A nanobody interface with an opisthorchiid peptidase A1 protein

The target was a peptidase A1 domain-containing protein from the fluke family Opisthorchiidae, and its sequence here may cover only one domain.

Target sequence: MFKTYATVGISIICRISYGDKVLCHPCRVIVDTGSPNSFGPRKSLQKVLAKDGLEDIGHGVLYALPENLLRVQPIKITMRSNTFTLSGDELVREWNEKFIFAIIIDLDAETKDWIFGVSLLRFFHTIFDQQNSQVGVARNV

Starting nanobody (VHH, 113 residues): EVQLVESGGGVVQPGGSLRLSCVASRITLGDSINAWYRQTPGNQRDWLATITRSGSTYYADSVKGRFTVSRDNAKNTVYLQMNSLRPEDTALYYCRDFRHEYWGQGTLVTVSS

Modelled complex:
């Protein structure tokens, strides 16, 4: 029986793409069930997301207005031989007439790691293997 | 495979009303975000209205107060009620589902005297 608490972070190595653009390969992702938010590197996200009508509301928090919402592209995460897709509508959350993007751009320009918090982990089953310091993920239907 | 079919267009006088329908096959419209667009020849498609999974609605300034988007989940249909129509509303009207990047044939609305 795994002990899955919010304070336990375990990393995985993967490839992440946005639409047809590869954002990183390899990427190191810290799985953090204790974080409500998810974070990605500025260099990976800022260049790509700015082209699709996403804007920074402040502190790396991105949003789309309703007129640009359907331009948001899916994210694909490849781990070993499996690819998991998060659709554009899974990547946004409605707030005050804006649609907030699930991944916040990390304020530290030198950060290269991704943090997957609840805003993304809610779409996966996660299994923490504390004995081997590993995490397993499977896509919710 | 996935298909959205727009209908309900026609010819109407200024000030008139029309109700457009968008019926989907192989997807459930209520599981995602849906939107209406229109296009005149030679121009890009203009966004008109969005309806979210929860039923929240959003409108372009040019149609706010005159157009209403709604969804009937039992019929898997999204509607655009268009009131107080103007000649500049003449266009080909399209619906979209956020999950799928395709455009149907559209339905033509002509507003003329």
């Amino acid at each position: 029986m795994f002990k899955t608490y919010a304070t336990v972070g375990i990393s995985i190595i993967c490839r992440i793409s946005y639409g047809d653009k590869v954002l990183c390969h390899p990427c190191r992702v810290i799985v953090d069930t204790g974080s409500p938010n998810s974070f990605g590197p500025r260099k990976s996200l800022q260049k790509v997301l700015a082209k699709d009508g996403l804007e920074d509301i402040g502190h790396g928090v991105l949003y789309a207005l309703p007129e640009n919402l359907l331009r948001v592209q899916p994210i694909k995460i490849t781990m070993r031989s499996n690819t998991f897709t998060l659709s554009g509508d899974e990547l946004v959350r409605e707030w005050n007439e804006k649609f907030i993007f699930a991944i916040i751009i990390d304020l530290d320009a030198e950060t290269k790691d991704w943090i997957f918090g609840v805003s993304l982990l809610r779409f996966f089953h996660t299994i923490f293997d504390q004995q081997n310091s590993q995490v397993g993920v499977a896509r919710n239907v | 495979e996935v298909q959205l079919v727009e209908s309900g267009g026609g010819v109407v006088q200024p000030g008139g009303s029309l109700r457009l329908s968008c019926v989907a096959s192989r997807i459930t419209l209520g599981d995602s975000i849906n939107a209406w667009y229109r296009q005149t020849p030679g121009n890009q498609r203009d966004w008109l209205a969005t309806i979210t999974r929860s039923g929240s609605t959003y409108y372009a300034d040019s149609v706010k107060g005159r157009f209403t988007v709604s969804r009937d989940n039992a019929k898997n249909t999204v509607y655009l009620q268009m009131n107080s129509l103007r000649p500049e509303d003449t266009a080909l009207y399209y619906c979209r589902d956020f999950r799928h990047e395709y455009w149907g044939q559209g339905t033509l609305v002509t507003v003329s005297s």

Numbering runs sequentially along each chain and follows no antibody scheme. The target's site comprised P66, E67, L69, L70, G88 and D89 in helices, V92, E94 and F99 in strands, and V72, S87 and E97 in loops. Every structure and outcome below was a computed estimate, and none came from an experiment. All swaps were made in the binder.

1. The first mutant combined D31L in CDR1 with F98Y and E101Q in CDR3. F98 had rested against target L69, L70, V72, G88 and D89, while D31 and E101 had grazed target D89 and Q73, respectively. The predicted effect on binding was highly unfavorable. The mutant could not be placed reliably on the target, so no contacts were available to explain the loss, and the starting design was kept.

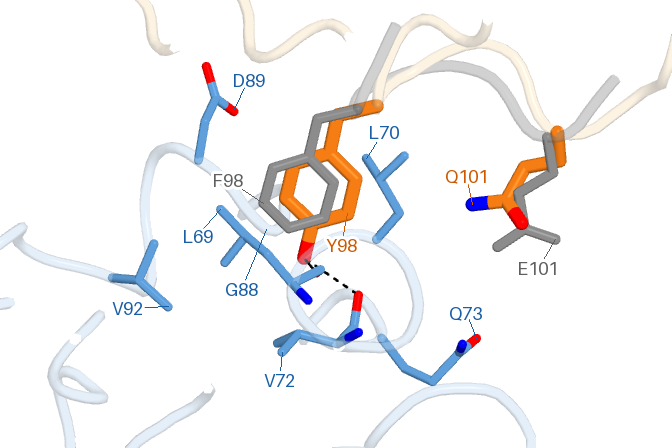
F98Y and E101Q, with old side chains in gray and new ones in orange, beside target residues in blue, including L69, L70, Q73 and D89. Dashes in these pictures mark polar contacts in a single prediction; a bond that most other predictions lack is treated as absent in the text.

2. A35F replaced a small CDR1 residue that lay against target L70. In predicted binding, this mutant outperformed the starting design. The phenylalanine reached both target L69 and L70, and binder framework residue Y37 also came into contact with L70. A larger nonpolar side chain probably covered these leucines more completely. The swap was carried forward.

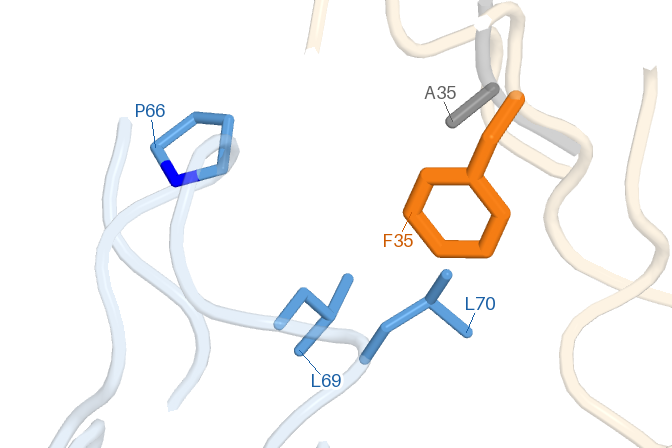
A35F beside target P66, L69 and L70.

3. F35Q was combined with the CDR2 swaps T52R and S56L. F35 had covered target L69 and L70, T52 had touched target F99, and S56 had hydrogen-bonded to target E94. The mutant was expected to associate far less readily than the best design so far, and was dropped. No dependable bound arrangement emerged. Placing polar groups against nonpolar surface while removing a hydrogen-bonding group may have been responsible.

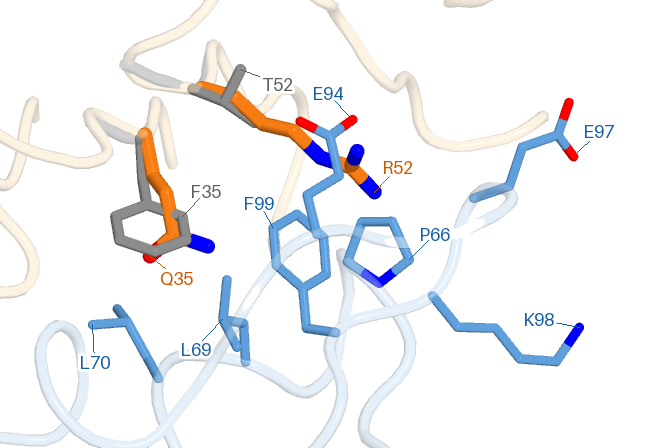
T52R and F35Q, overlaid on the earlier design's pose, near target L69, L70, E94 and F99.

4. S32G, T50I and R99W altered all three CDRs. S32 had hydrogen-bonded to target D89, R99 had leaned on the same residue, and T50 had just reached target P66. Put simply, the swaps made the modelled binder hold on much less tightly, and none was kept. I50 settled against target P66 and W99 against target S87 and G88, but G32 had no stable partner and binder F98 lost touch with D89. Weaker engagement of that aspartate was a plausible cause.

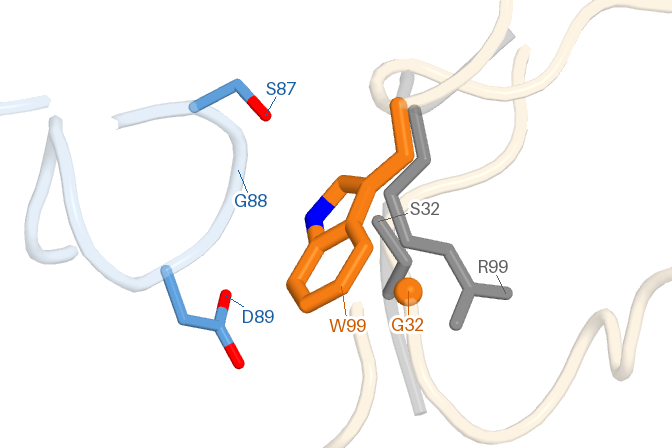
R99W and S32G with target S87, G88 and D89.

5. The next mutant carried T50G, R53K and F98W. T50 had skimmed target P66, R53 in CDR2 had formed a salt bridge with target D89, and F98 had contacted target L69, L70, G88 and D89. The computed effect on binding was strongly unfavorable, and the mutant was set aside. K53 kept the bridge, and W98 reached target V92 and hydrogen-bonded to the backbone of target L69 and V72. However, G50 made no lasting contact, and binder S32 lost its bond to D89. The bulky tryptophan may have displaced its neighbors, or glycine may have loosened CDR2.

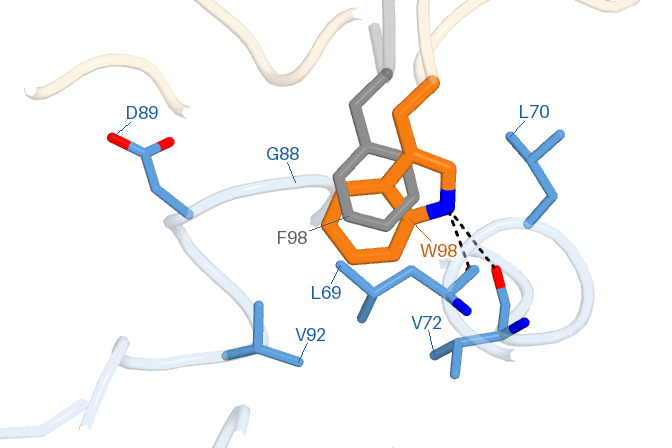
F98W among target L69, L70, V72, G88, D89 and V92.

6. R53N and R99H replaced two arginines at target D89, the first salt-bridged to it and the second lying against it. The mutant's predicted binding surpassed that of the best design so far, and both swaps were adopted. N53 made no consistent contact, whereas H99 hydrogen-bonded to D89. The salt bridge thus appeared dispensable here, perhaps because a compact donor served the aspartate at less cost than long, flexible arginines. Neither swap was tested alone.

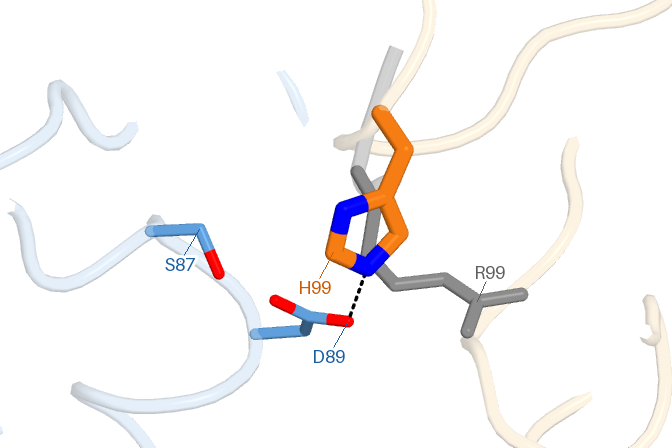
R99H next to target S87 and D89.

7. S32G, S56K and R96S came together. S32 now only brushed target D89, S56 hydrogen-bonded to target E94, and R96 in CDR3 lay against target L70. This mutant was predicted to associate much less readily than the best design so far, and was discarded. K56 formed a salt bridge with E94, S96 still touched L70, and binder H99 and W103 gained contacts with target S87 and L70, respectively. Yet G32 was disengaged, binder I33 and F98 both lost D89, and F98 also lost L70. These central losses probably outweighed the gains.

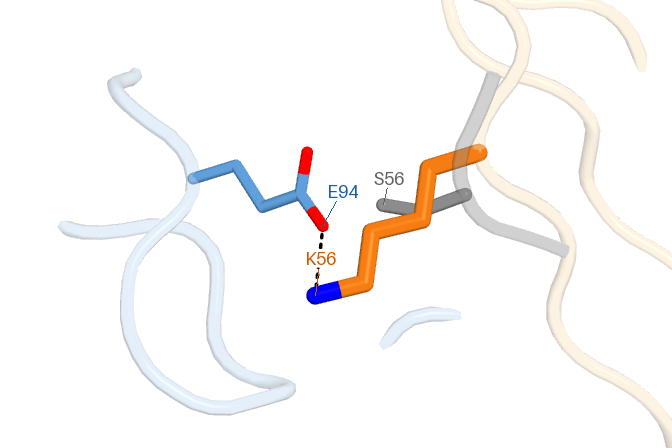
S56K and target E94.

8. F35H changed the ring that covered target L69 and L70. In short, the binder was expected to stick less tightly, so F35 stayed. Histidine retained the contact with L69 but not with L70, suggesting that a smaller, more polar ring was a poorer match for the leucines.

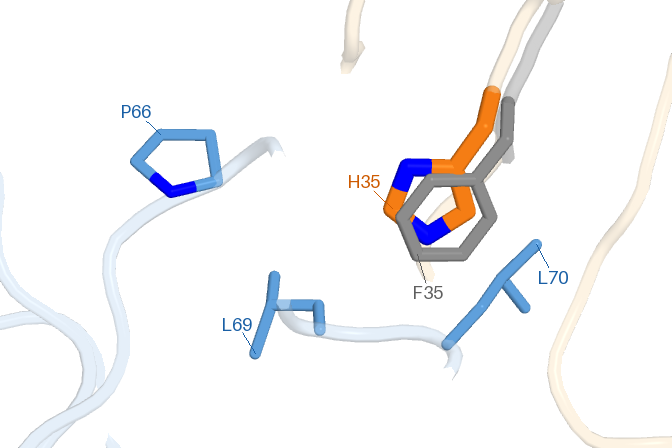
F35H facing target P66, L69 and L70.

9. D31E and R96E changed one residue that marginally touched target D89 and another that rested on target L70. The predicted effect on binding was very unfavorable, and neither swap was retained. Both glutamates made the same contacts as their predecessors, so contacts did not explain the result. Reversing a positive charge near an acidic site may have introduced repulsion.

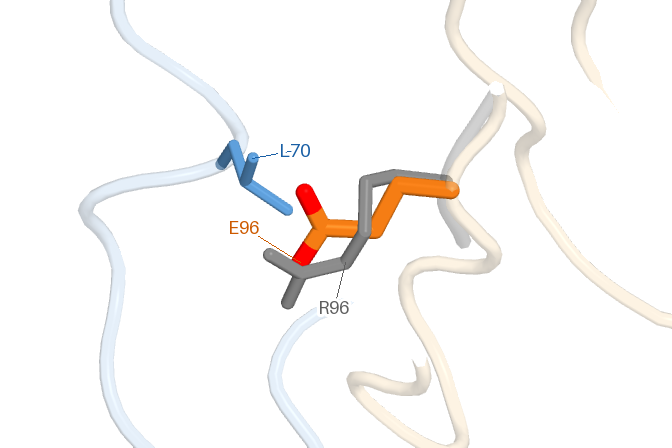
R96E beside target L70.

10. F35A returned the residue spanning target L69 and L70 to its original identity. In computed binding, the mutant underperformed the best design so far, which kept F35. Alanine reached only L70, and binder R96 lost its own contact with that leucine. Together with mutants 2 and 8, this suggested that the position needed both bulk and nonpolar character.

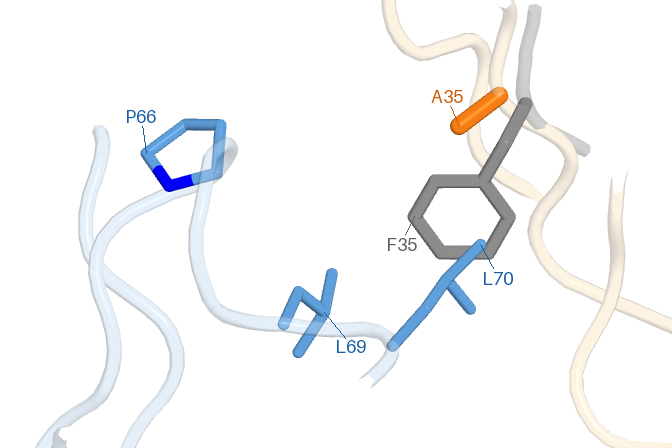
F35A with target P66, L69 and L70.

11. S32H was paired with T52V. S32 had lightly touched target D89, and T52 had lain against target F99. The mutant was expected to associate about as readily as the best design so far, and was not adopted. H32 hydrogen-bonded to D89, and V52 preserved the contact with target F99. The new bond may have added little because binder H99 already engaged that aspartate.

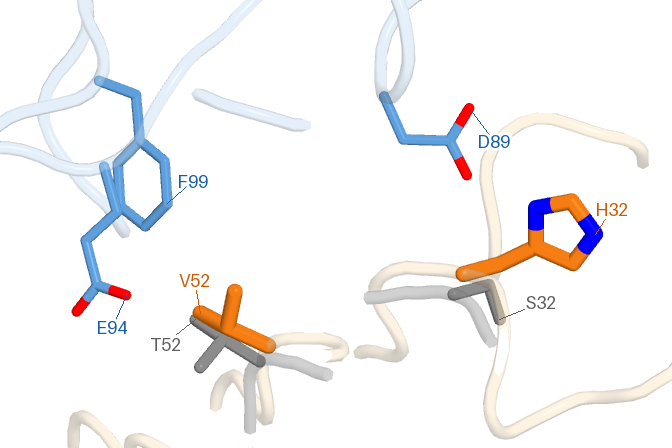
T52V and S32H near target D89, E94 and F99.

12. T52V was then made alone, at the threonine adjoining target F99. Simply put, the binder was predicted to stick about as before, and T52 remained. The similarly sized valine made the same contact, implying that the threonine hydroxyl mattered little and that S32H had also been roughly neutral.

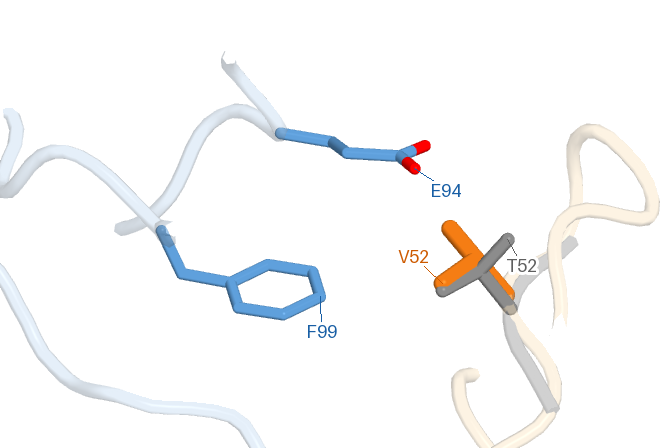
T52V beside target E94 and F99.

13. F98L replaced the CDR3 ring seated against target L69, L70, G88 and D89. The modelled effect on binding was unfavorable, and the swap was dropped. Leucine touched the same residues, so the contacts gave no direct explanation. A flat ring may have fitted this surface more closely than a branched chain.

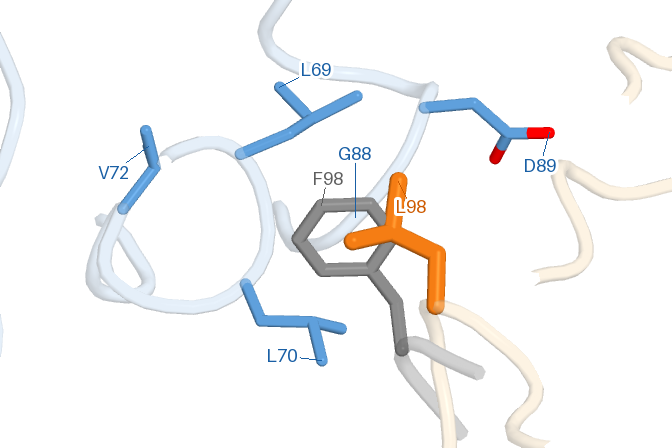
F98L among target L69, L70, V72, G88 and D89.

14. H99Y exchanged the histidine that hydrogen-bonded to target D89. The mutant's predicted binding roughly paralleled that of the best design so far, which retained H99. Tyrosine lay against target S87 and D89 and hydrogen-bonded to both. The added interactions may have only repaid the cost of stripping water from these polar groups.

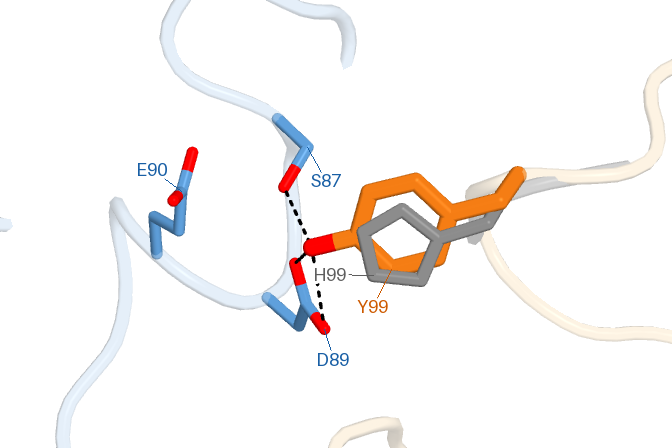
H99Y with target S87, D89 and E90.

15. T50M and S54A in CDR2 accompanied F98M. T50 had grazed target P66, S54 had hydrogen-bonded to target E94, and F98 had met target L69, L70, G88 and D89. The mutant was computed to associate less readily than the best design so far, and was not kept. M50 reached target P66, L69 and F99, M98 preserved the ring's contacts, and binder H99 and W103 settled against target D89 and L70, respectively. A54, however, had no steady partner. Losing the serine's bond, the aromatic ring or both may have outweighed the added packing.

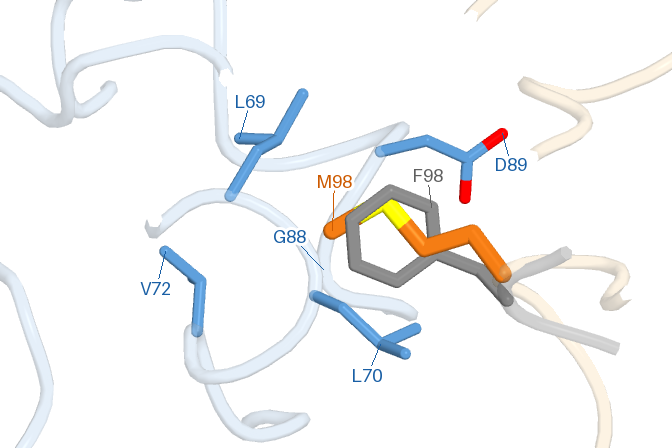
F98M against target L69, L70, V72, G88 and D89.

16. T52A and Y58F in CDR2 were combined with F98H. T52 had touched target F99, and Y58 had contacted target P66, E94, E97 and F99, hydrogen-bonding to E94. F98 had rested on target L69, L70, G88 and D89. In plain terms, the binder was predicted to stick more tightly, and all three swaps were kept. A52 still met target F99, and F58 gave up only E94. H98 preserved the old contacts and added hydrogen bonds to the backbone of target L69 and D89. The backbone of binder I33 also bonded to D89, and binder W103 reached L70. A compact ring able to satisfy backbone groups may have helped, although no single swap could be credited.

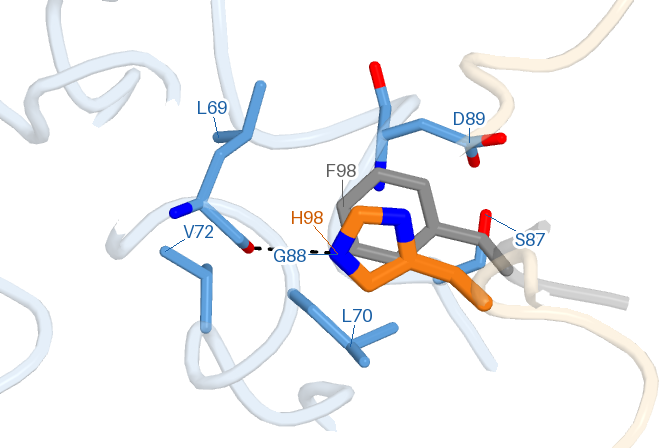
F98H among target L69, L70, V72, S87, G88 and D89.

Mutant 16 was the best design overall, carrying A35F, T52A, R53N, Y58F, F98H and R99H. Its interface was modelled with confidence, and its predicted binding was far better than that of the starting nanobody.

Final sequence: EVQLVESGGGVVQPGGSLRLSCVASRITLGDSINFWYRQTPGNQRDWLATIANSGSTFYADSVKGRFTVSRDNAKNTVYLQMNSLRPEDTALYYCRDHHHEYWGQGTLVTVSS

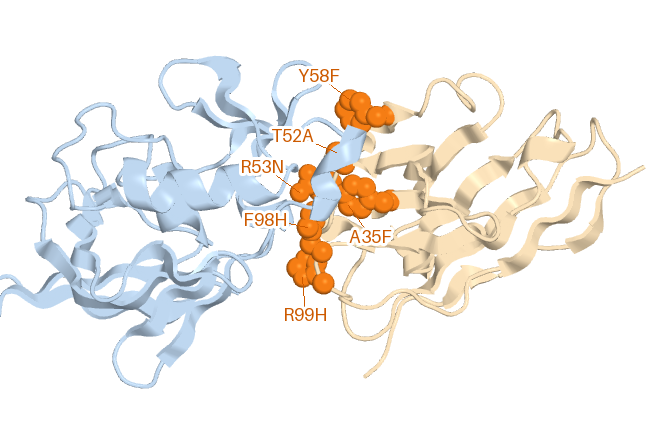
The final complex, with the target in pale blue, the binder in pale orange and side chains differing from the start as orange spheres.

Taken together, the predictions favored a binder that covered target L69 and L70 and offered hydrogen bonds to target D89 and E94. The clearest preference was for a large nonpolar ring at binder position 35, joined around the leucines by I33, Y37, R96 and W103. Position 98 appeared to suit a compact ring, phenylalanine or, with its accompanying swaps, histidine. At position 99, histidine and tyrosine served about equally as partners for target D89. Elsewhere, binder W47 and F58 covered target P66, small residues at position 52 sufficed against target F99, and S54 and S56 offered hydroxyls to target E94.

The predictions disfavored smaller or more polar residues at binder position 35 and leucine at 98. Less certainly, because these came only in combinations, they argued against glycine at 32, replacing S54, S56 or R96, and tyrosine, tryptophan or methionine at 98. Extra contacts or salt bridges brought no predicted gain when the hold around the target's leucines and D89 loosened.